Client: The target is a DUF433 domain-containing protein: MDTSIEKQHVVKTPSTCGGKARIAGHRIRVQDIVLWNEEGRSPEEIVGEFPQLSLADVHAALAYYFDHRDEIDAEIRADAEL

The starting antibody Fv is: VH: QVQLQESGPGLVKPSETLSLTCTVSGFSVSSYAQHWVRQAPGKGLEWLGVIYGDGKTRYNTPFTSRLTISVDTSKNQFSLKLSSVTAADTAVYYCARNDDGTLDHWGQGTLVTVSS VL: EIVLTQSPDFQSVTPKEKVTITCRASQSISDLLHWYQQKPDQSPKLLIKHADELESGIPSRFSGSGSGTDFTLTINSLEAEDAATYYCQQIRSLPRTFGQGTKLEIK

Predicted complex (target, then binder):
């Protein structure tokens, strides 16, 4: 049985950010990090804007995205269509 | 104490280049993103662009061909150059630090007038 | 680009009254909206971040609310020092954009 020793970076909380996937301890959603990265901002630039985030937080959000593309793409699309 | 201060000429001739420097203290210019914002007399705030700790920049669309933002980490400064200025570029120019997506500290602003 | 429209452009109010300023975004920006105060001849000052989080050192008479496209800045029991222009800013997308501003005068 594998034992996780890594910090949990991505969480969902029903009362926070509409229950969307976000960085633990922050009101920054996975979709926000994905959008910023796709606009050309590197993980280092994102941390430079949000220094309370770690590089590990940003990379975990991107990893979550690649495991859950349908979920996050749908969230981004819904925001853009208002 | 976190502080930012703009400096540079207050008068620039049309068609020339507006050049400003922001000197920061109380933090390293490479540890935060830095922004330039301007305000024409009697008008609202206009975002110009950002420079990140690694030197990468992003500019507001109307300025992409005329604006250069750069950083000098050894002097703890970042700068703005706006080429081919006209009277429409007359404004108070602010530098500001980005913390957690907010502009939490601003310089005092410097008026730049574009006039013959 | 995301347009922010503030209402009203100008309001003259009596001290101790409650004031509500609105900011409407042209598309959803979640809660990625900040409010700034600019007093005459001064630099802008951060008041509220992420739509509803009061910045440290800002009086509790200021509050913010909203998510998505409709946002509100509320000032309970105005004081004379609150005479200023108020701006919303979105940070959802580049370019960052500001609302056109709401000027409050106290009478």
């Amino acid at each position: 049985m594998d034992t996780s020793i890594e910090k949990q970076h991505v969480v969902k909380t029903p009362s926070t950010c509409g229950g969307k996937a976000r960085i633990a301890g922050h009101r920054i959603r996975v979709q926000d990090i994905v959008l910023w990265n796709e606009e050309g901002r590197s993980p280092e630039e994102i941390v430079g804007e949000f220094p309370q985030l770690s590089l590990a937080d940003v990379h975990a959000a991107l990893a979550y995205y690649f495991d859950h593309r349908d979920e996050i793409d749908a969230e981004i699309r819904a925001d853009a269509e208002l | 104490q976190v502080q930012l201060q703009e400096s540079g000429p207050g008068l620039v001739k049309p068609s020339e280049t507006l050049s400003l420097t922001c000197t920061v203290s109380g933090f390293s210019v490479s540890s935060y993103a830095q922004h330039w914002v301007r305000q024409a007399p009697g008008k609202g705030l206009e975002w110009l662009g950002v420079i990140y700790g690694d030197g990468k920049t992003r500019y507001n669309t109307p300025f992409t061909s005329r604006l250069t933002i750069s950083v000098d980490t050894s002097k703890n400064q970042f700068s703005l150059k706006l080429s081919s200025v006209t009277a429409a570029d007359t404004a108070v120019y602010y530098c500001a630090r980005n913390d957690d997506g907010t502009l939490d500290h601003w310089g005092q602003g410097t008026l730049v007038t574009v006039s013959s | 680009e995301i347009v922010l429209t503030q209402s009203p452009d100008f309001q003259s109010v009596t001290p101790k009254e409650k004031v509500t300023i609105t900011c409407r975004a042209s598309q959803s920006i979640s809660d990625l909206l900040h409010w700034y105060q600019q007093k005459p001849d001064q630099s802008p000052k951060l008041l509220i971040k992420h739509a509803d989080e009061l910045e440290s050192g800002i009086p509790s008479r200021f509050s913010g609310s909203g998510s998505g496209t409709d946002f509100t800045l509320t000032i309970n029991s105005l004081e004379a020092e609150d005479a200023a222009t108020y701006y919303c800013q979105q940070i959802r997308s580049l370019p960052r954009t500001f609302g056109q501003g709401t000027k409050l005068e106290i009478k």

Consultant: None of these binders has been made or assayed, so every structure and outcome is a prediction.

Client: Numbering each chain sequentially, the first trial is light D52P/R96I. Light D52 forms a salt bridge with target R27, and light R96 grazes target E49. What happens?

Consultant: The pair ranks worse than the start, which remains the current lead. The variant cannot be placed reliably on the target, so its contacts are unknown. Proline cannot keep the salt bridge and restricts the backbone, but either mutation could be responsible.

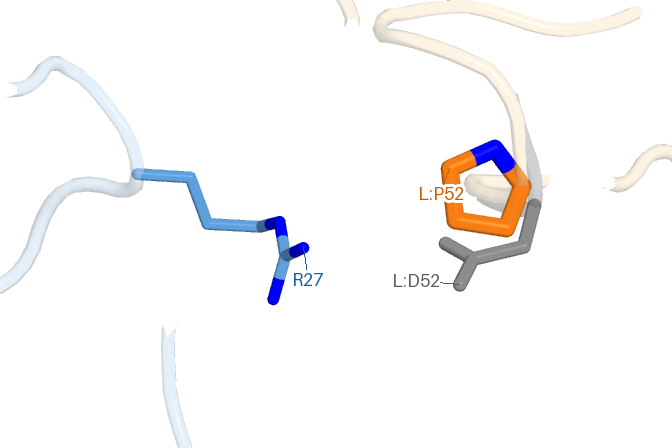
Light D52P beside target R27, with the old side chain gray, the new one orange and target residues blue. Here and below, any dashes link polar atoms that lie close in one sampled model; the discussion ignores those that don't recur across predictions.

Client: What about heavy D54R? The aspartate has no consistent contact with the target.

Consultant: It ranks better and becomes the current lead. The arginine just reaches target E44. With target E45 also nearby, exchanging a negative charge for a positive one probably suits this acidic patch, even without close packing.

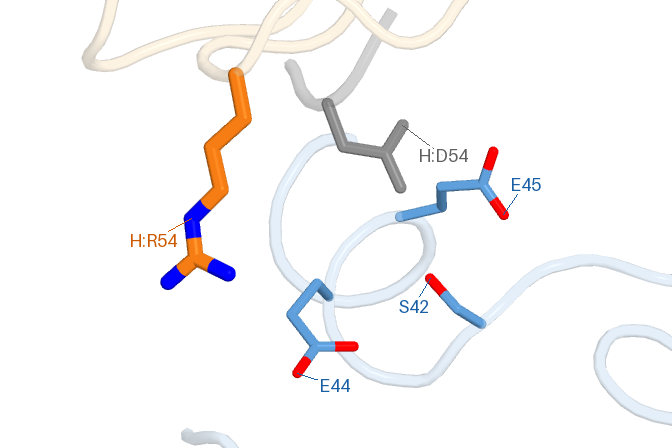
Heavy D54R with target S42, E44 and E45.

Client: Next is heavy R58H/light S93D. Heavy R58 hydrogen-bonds to the target's G40 backbone and pairs with its E45, while light S93 brushes target E39 and R41.

Consultant: That ranks worse. The histidine only skims target G40, R41 and E45, and the aspartate sits near the negative target E39. Lost bonds and charge repulsion are both plausible costs, and this trial cannot separate them.

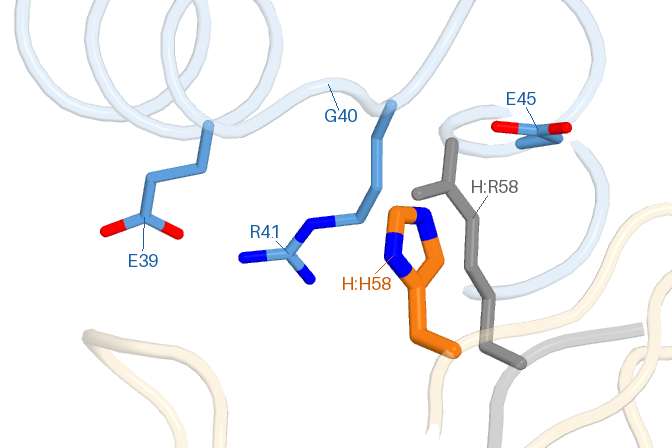
Heavy R58H with target E39, G40, R41 and E45.

Client: And light R92M? The arginine rests against target L35, lies near the positive target R29, and uses its backbone to hydrogen-bond with target W36 and R41.

Consultant: Methionine ranks worse. Of those contacts, only the bond to target W36 survives, and light S30 loses its bond to target R29. Arginine's reach and polar tip apparently outweigh any repulsion.

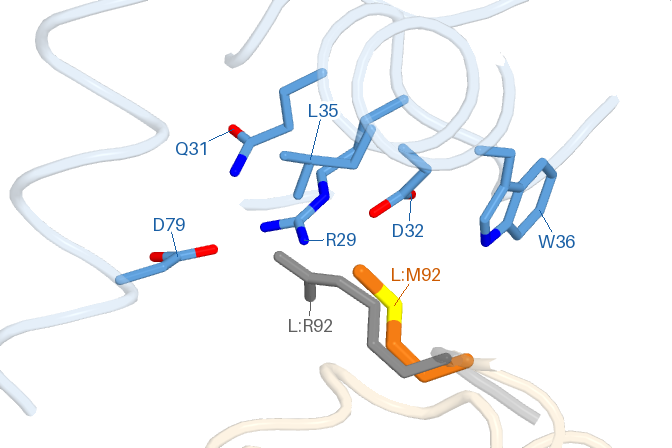
Light R92M among target R29, Q31, D32, L35, W36 and D79.

Client: How does heavy D99K/light S93N fare? Heavy D99 hydrogen-bonds to target Q52, and light S93 lightly touches target E39 and R41.

Consultant: It ranks far worse. The lysine finds no stable partner, while the asparagine keeps the serine's faint contacts. That suggests the charge reversal in heavy CDR3 is the larger problem, though it is not isolated.

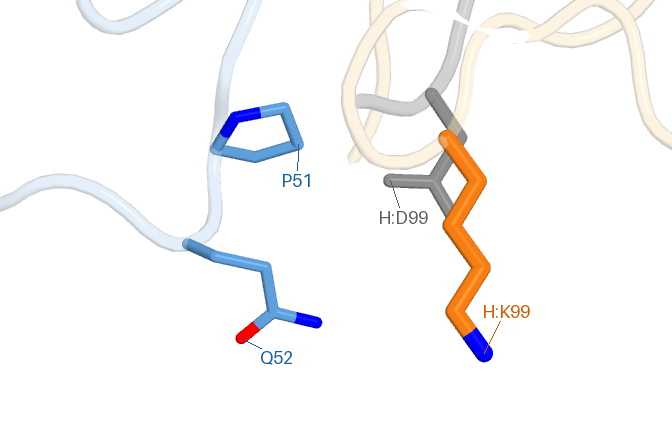
Heavy D99K with target P51 and Q52.

Client: Then comes heavy Y52R/R58S. The tyrosine lies against target E45 and E49, hydrogen-bonding to the latter, and the arginine bonds to target G40 and E45.

Consultant: This ranks far worse, with no dependable binding geometry. An arginine might seem suited to two glutamates, but it may be a poor substitute for a flat ring with a hydroxyl. The serine could contribute too.

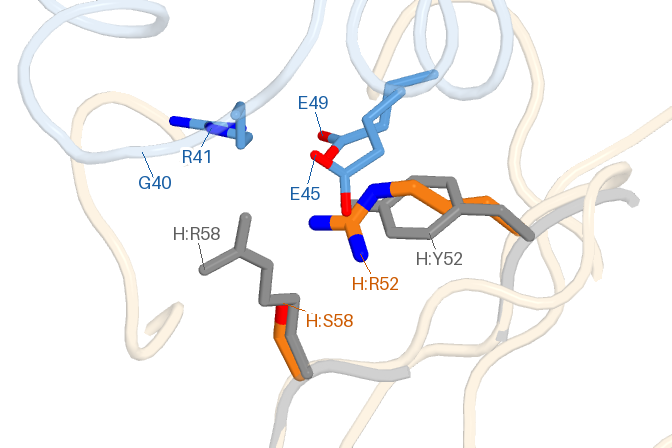
Heavy Y52R/R58S overlaid on the earlier design's pose, with target G40, R41, E45 and E49.

Client: What of heavy T102S/light S30N? Heavy T102 has no regular target partner, and light S30 hydrogen-bonds to target R29.

Consultant: Together they rank better, and both join heavy D54R in the current lead. The asparagine packs against target R29 and hydrogen-bonds to target Q31 and D32. Its amide, both donor and acceptor, is the likelier source of the gain, although heavy S102, still without a lasting contact, could act indirectly.

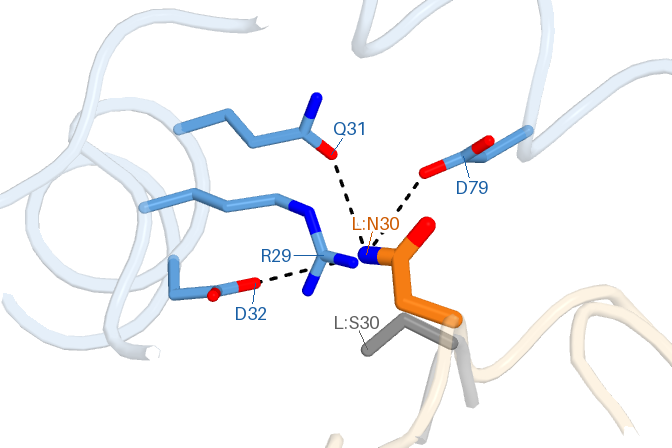
Light S30N with target R29, Q31, D32 and D79.

Client: Now heavy D99A/D100R. Heavy D99 bonds to target Q52, and heavy D100 shares a backbone hydrogen bond with target E49.

Consultant: The design ranks far worse, and its placement is too uncertain to read contacts from. Removing neighboring negative charges and adding a bulky positive one may disturb the loop shape that backbone pairing needs.

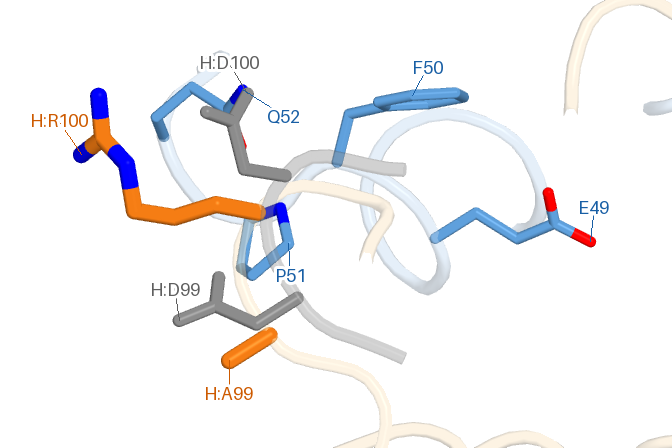
Heavy D99A/D100R with target E49, F50, P51 and Q52.

Client: And heavy Y52H/light N30E? The tyrosine covers target E45 and E49, while the asparagine contacts target R29, Q31 and D32.

Consultant: These rank far worse. The histidine still packs and hydrogen-bonds in the same area. The glutamate gains a salt bridge to target R29, but gives up the asparagine's hydrogen bonds and approaches target D32 and D79. Those acidic neighbors may cancel the benefit, though the smaller heavy-chain ring could also matter.

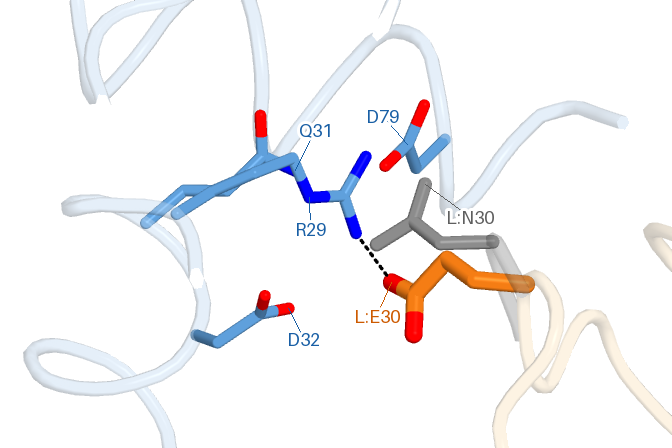
Light N30E with target R29, Q31, D32 and D79.

Client: Heavy D99L/light D31N changes two aspartates. The first bonds to target Q52, and the second forms salt bridges with target R27 and R29.

Consultant: The result ranks worse. Leucine only grazes target E49 and P51, and asparagine rests on target R27 without either bridge. Light S28 gains bonds to target D79, while heavy A33 loses its bond to target G48. The lost polar contacts may outweigh the gains, but neither mutation can be singled out.

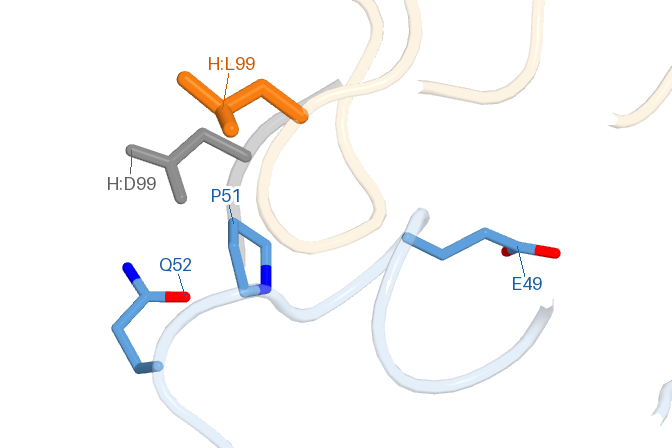
Heavy D99L with target E49, P51 and Q52.

Client: What about heavy A33L/light L32I? Heavy A33 touches target E49 and bonds backbone to backbone with target G48. Light L32 sits against target W36.

Consultant: That combination ranks far worse. The isoleucine keeps its contact, and the new leucine touches target G48 and E49 but lacks the backbone bond. Heavy Y32 and N98 lose their packing against target P51 and E49, respectively. Extra bulk at heavy 33 may push the surfaces apart.

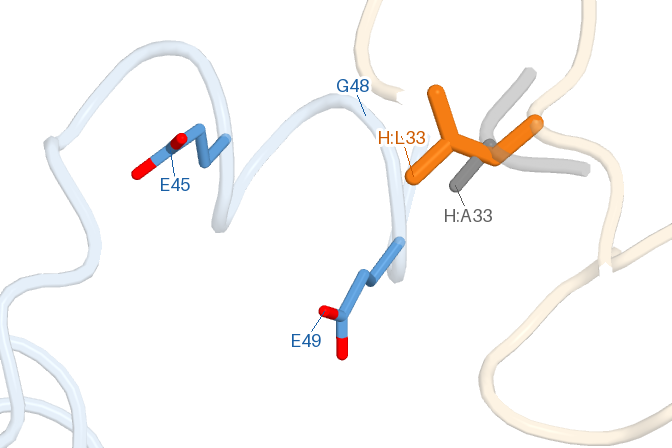
Heavy A33L with target E45, G48 and E49.

Client: Next is light R92W/S93H. The arginine contacts target L35 and W36, and the serine now hydrogen-bonds to target E39.

Consultant: It ranks far worse, despite good local contacts. Tryptophan packs against target L35 and W36, and histidine keeps the bond to target E39. Across the interface, however, heavy Y32, A33 and N98 all lose contacts, so the larger rings may shift how the whole antibody sits.

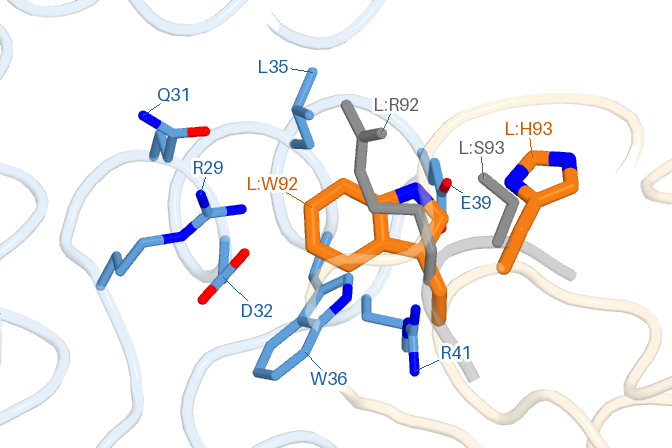
Light R92W/S93H among target R29, Q31, D32, L35, W36, E39 and R41.

Client: How does light R92M do on this lead, where the arginine touches target L35 and its backbone bonds to target W36?

Consultant: Again it ranks worse. The backbone bond stays, but the packing against target L35 goes, and a new contact between light L94 and target E39 does not appear to compensate. As a lone mutation, this points to the arginine side chain itself.

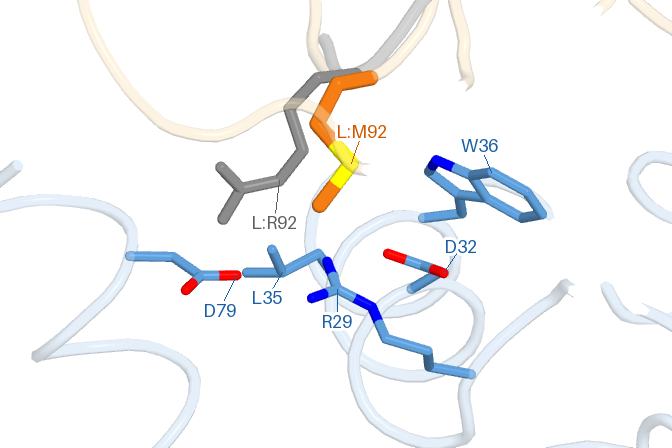
Light R92M with target R29, D32, L35, W36 and D79.

Client: And heavy A33R alone, replacing the alanine that meets target G48 and E49?

Consultant: Arginine there ranks far worse. It touches target G48, but loses the backbone bond and the contact with target E49. Heavy Y32 and D99 also lose their contacts with target P51 and Q52. As with leucine, too little room is the likely explanation.

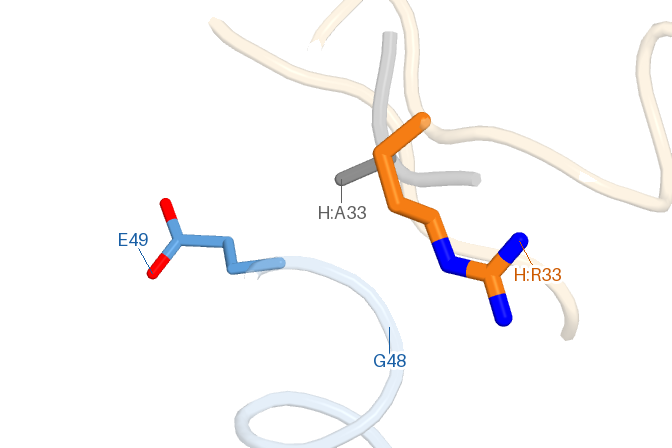
Heavy A33R with target G48 and E49.

Client: Then heavy D100S/light S28Y. Heavy D100 pairs with the backbone of target E49, and light S28 lies against target D79 and L82.

Consultant: This pair ranks far worse. Both positions keep those contacts, and the new serine bonds to target Q52 while heavy D99 stops doing so. Such a small exchange does not explain so large a drop.

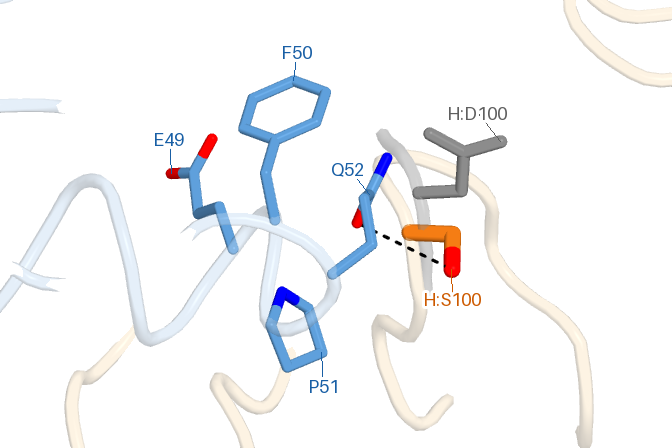
Heavy D100S with target E49, F50, P51 and Q52.

Client: What happens with heavy R58L/light D31H? The arginine bonds to target G40 and E45, and the aspartate bridges to target R27 and R29.

Consultant: The variant ranks better, so both mutations enter the current lead. Leucine skims target E39 and R41, and histidine rests on target R27. Heavy Y52 gains a hydrogen bond to target R41, light Q27 meets target A80, and light S28 pairs with the backbone of target D79. A shifted fit may repay the lost salt bridges and the contacts lost by heavy Y32, A33 and D99, but neither mutation can take sole credit.

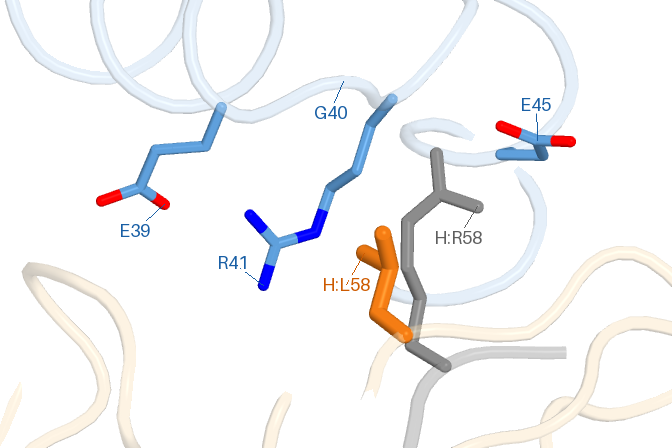
Heavy R58L with target E39, G40, R41 and E45.

Client: How about light L94Y? The leucine packs against target E39 and R41, and its backbone bonds to that glutamate.

Consultant: Tyrosine ranks far worse. It keeps the backbone bond and adds a hydrogen bond to target E49, but stops packing against target E39, and heavy Y52 loses its bond to target R41. The ring probably crowds a spot where both chains meet the target.

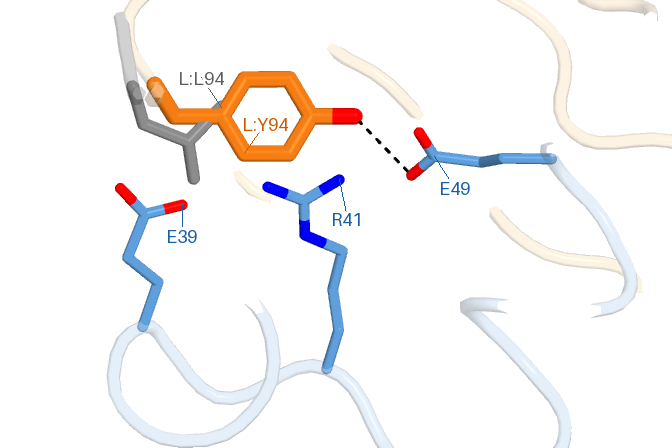
Light L94Y with target E39, R41 and E49.

Client: And light L32K/D52Y? Light L32 lies against target D32 and W36, and light D52 pairs with target R27.

Consultant: They rank far worse. Lysine keeps the packing, bridges to target D32 and bonds to the backbone of target R27, but sits near the positive target R29. Tyrosine touches target R27 without a salt bridge. That loss, repulsion or the cost of burying a charge could each contribute.

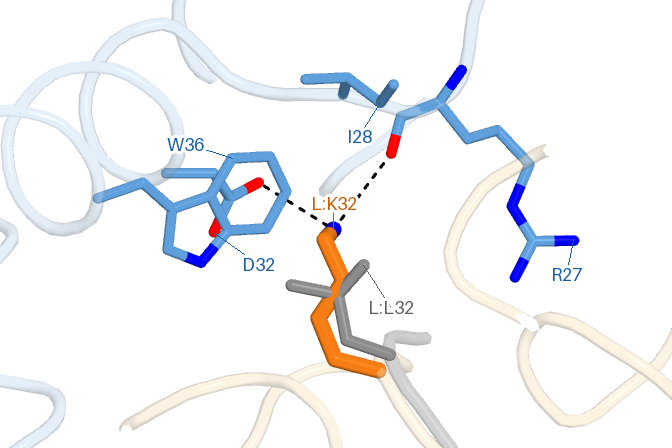
Light L32K with target R27, I28, D32 and W36.

Client: Which design comes out best overall?

Consultant: The one carrying heavy D54R/R58L/T102S and light S30N/D31H. It ranks far better than the start, and its interface is predicted with confidence: VH: QVQLQESGPGLVKPSETLSLTCTVSGFSVSSYAQHWVRQAPGKGLEWLGVIYGRGKTLYNTPFTSRLTISVDTSKNQFSLKLSSVTAADTAVYYCARNDDGSLDHWGQGTLVTVSS VL: EIVLTQSPDFQSVTPKEKVTITCRASQSINHLLHWYQQKPDQSPKLLIKHADELESGIPSRFSGSGSGTDFTLTINSLEAEDAATYYCQQIRSLPRTFGQGTKLEIK

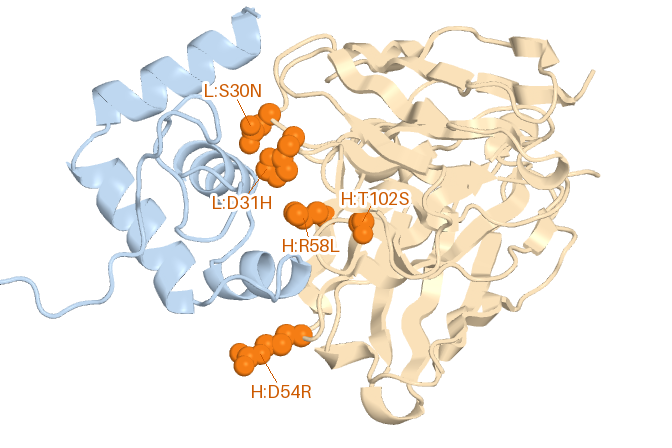
The whole final complex, with the target pale blue, the binder pale orange and side chains that differ from the start as orange spheres.

Client: So what does this target want from a binder?

Consultant: The predictions favor matching charge patch by patch. Heavy R54, heavy K56 and light R96 meet target E44, E45 and E49, while light D52 and E53 pair with target R27. Heavy Y52 supplies a ring against target E45 and E49, and heavy N98, D100 and G101 hold the backbone of target E49.

On the light chain, they favor a neutral amide at 30 and arginine at 92, which in the final model reaches target Q31, D32, L35 and D79. Medium-sized hydrophobic side chains suit light 32, 91 and 94, against target W36, F50 and R41, respectively.

They disfavor bulk at heavy 33, tyrosine at light 94 and methionine at light 92. Replacing heavy Y52, D99 or D100, or light D52, also looks risky, though that evidence comes only from paired mutations. A new hydrogen bond or salt bridge does not by itself improve predicted binding, so judge each mutation by what happens across both chains.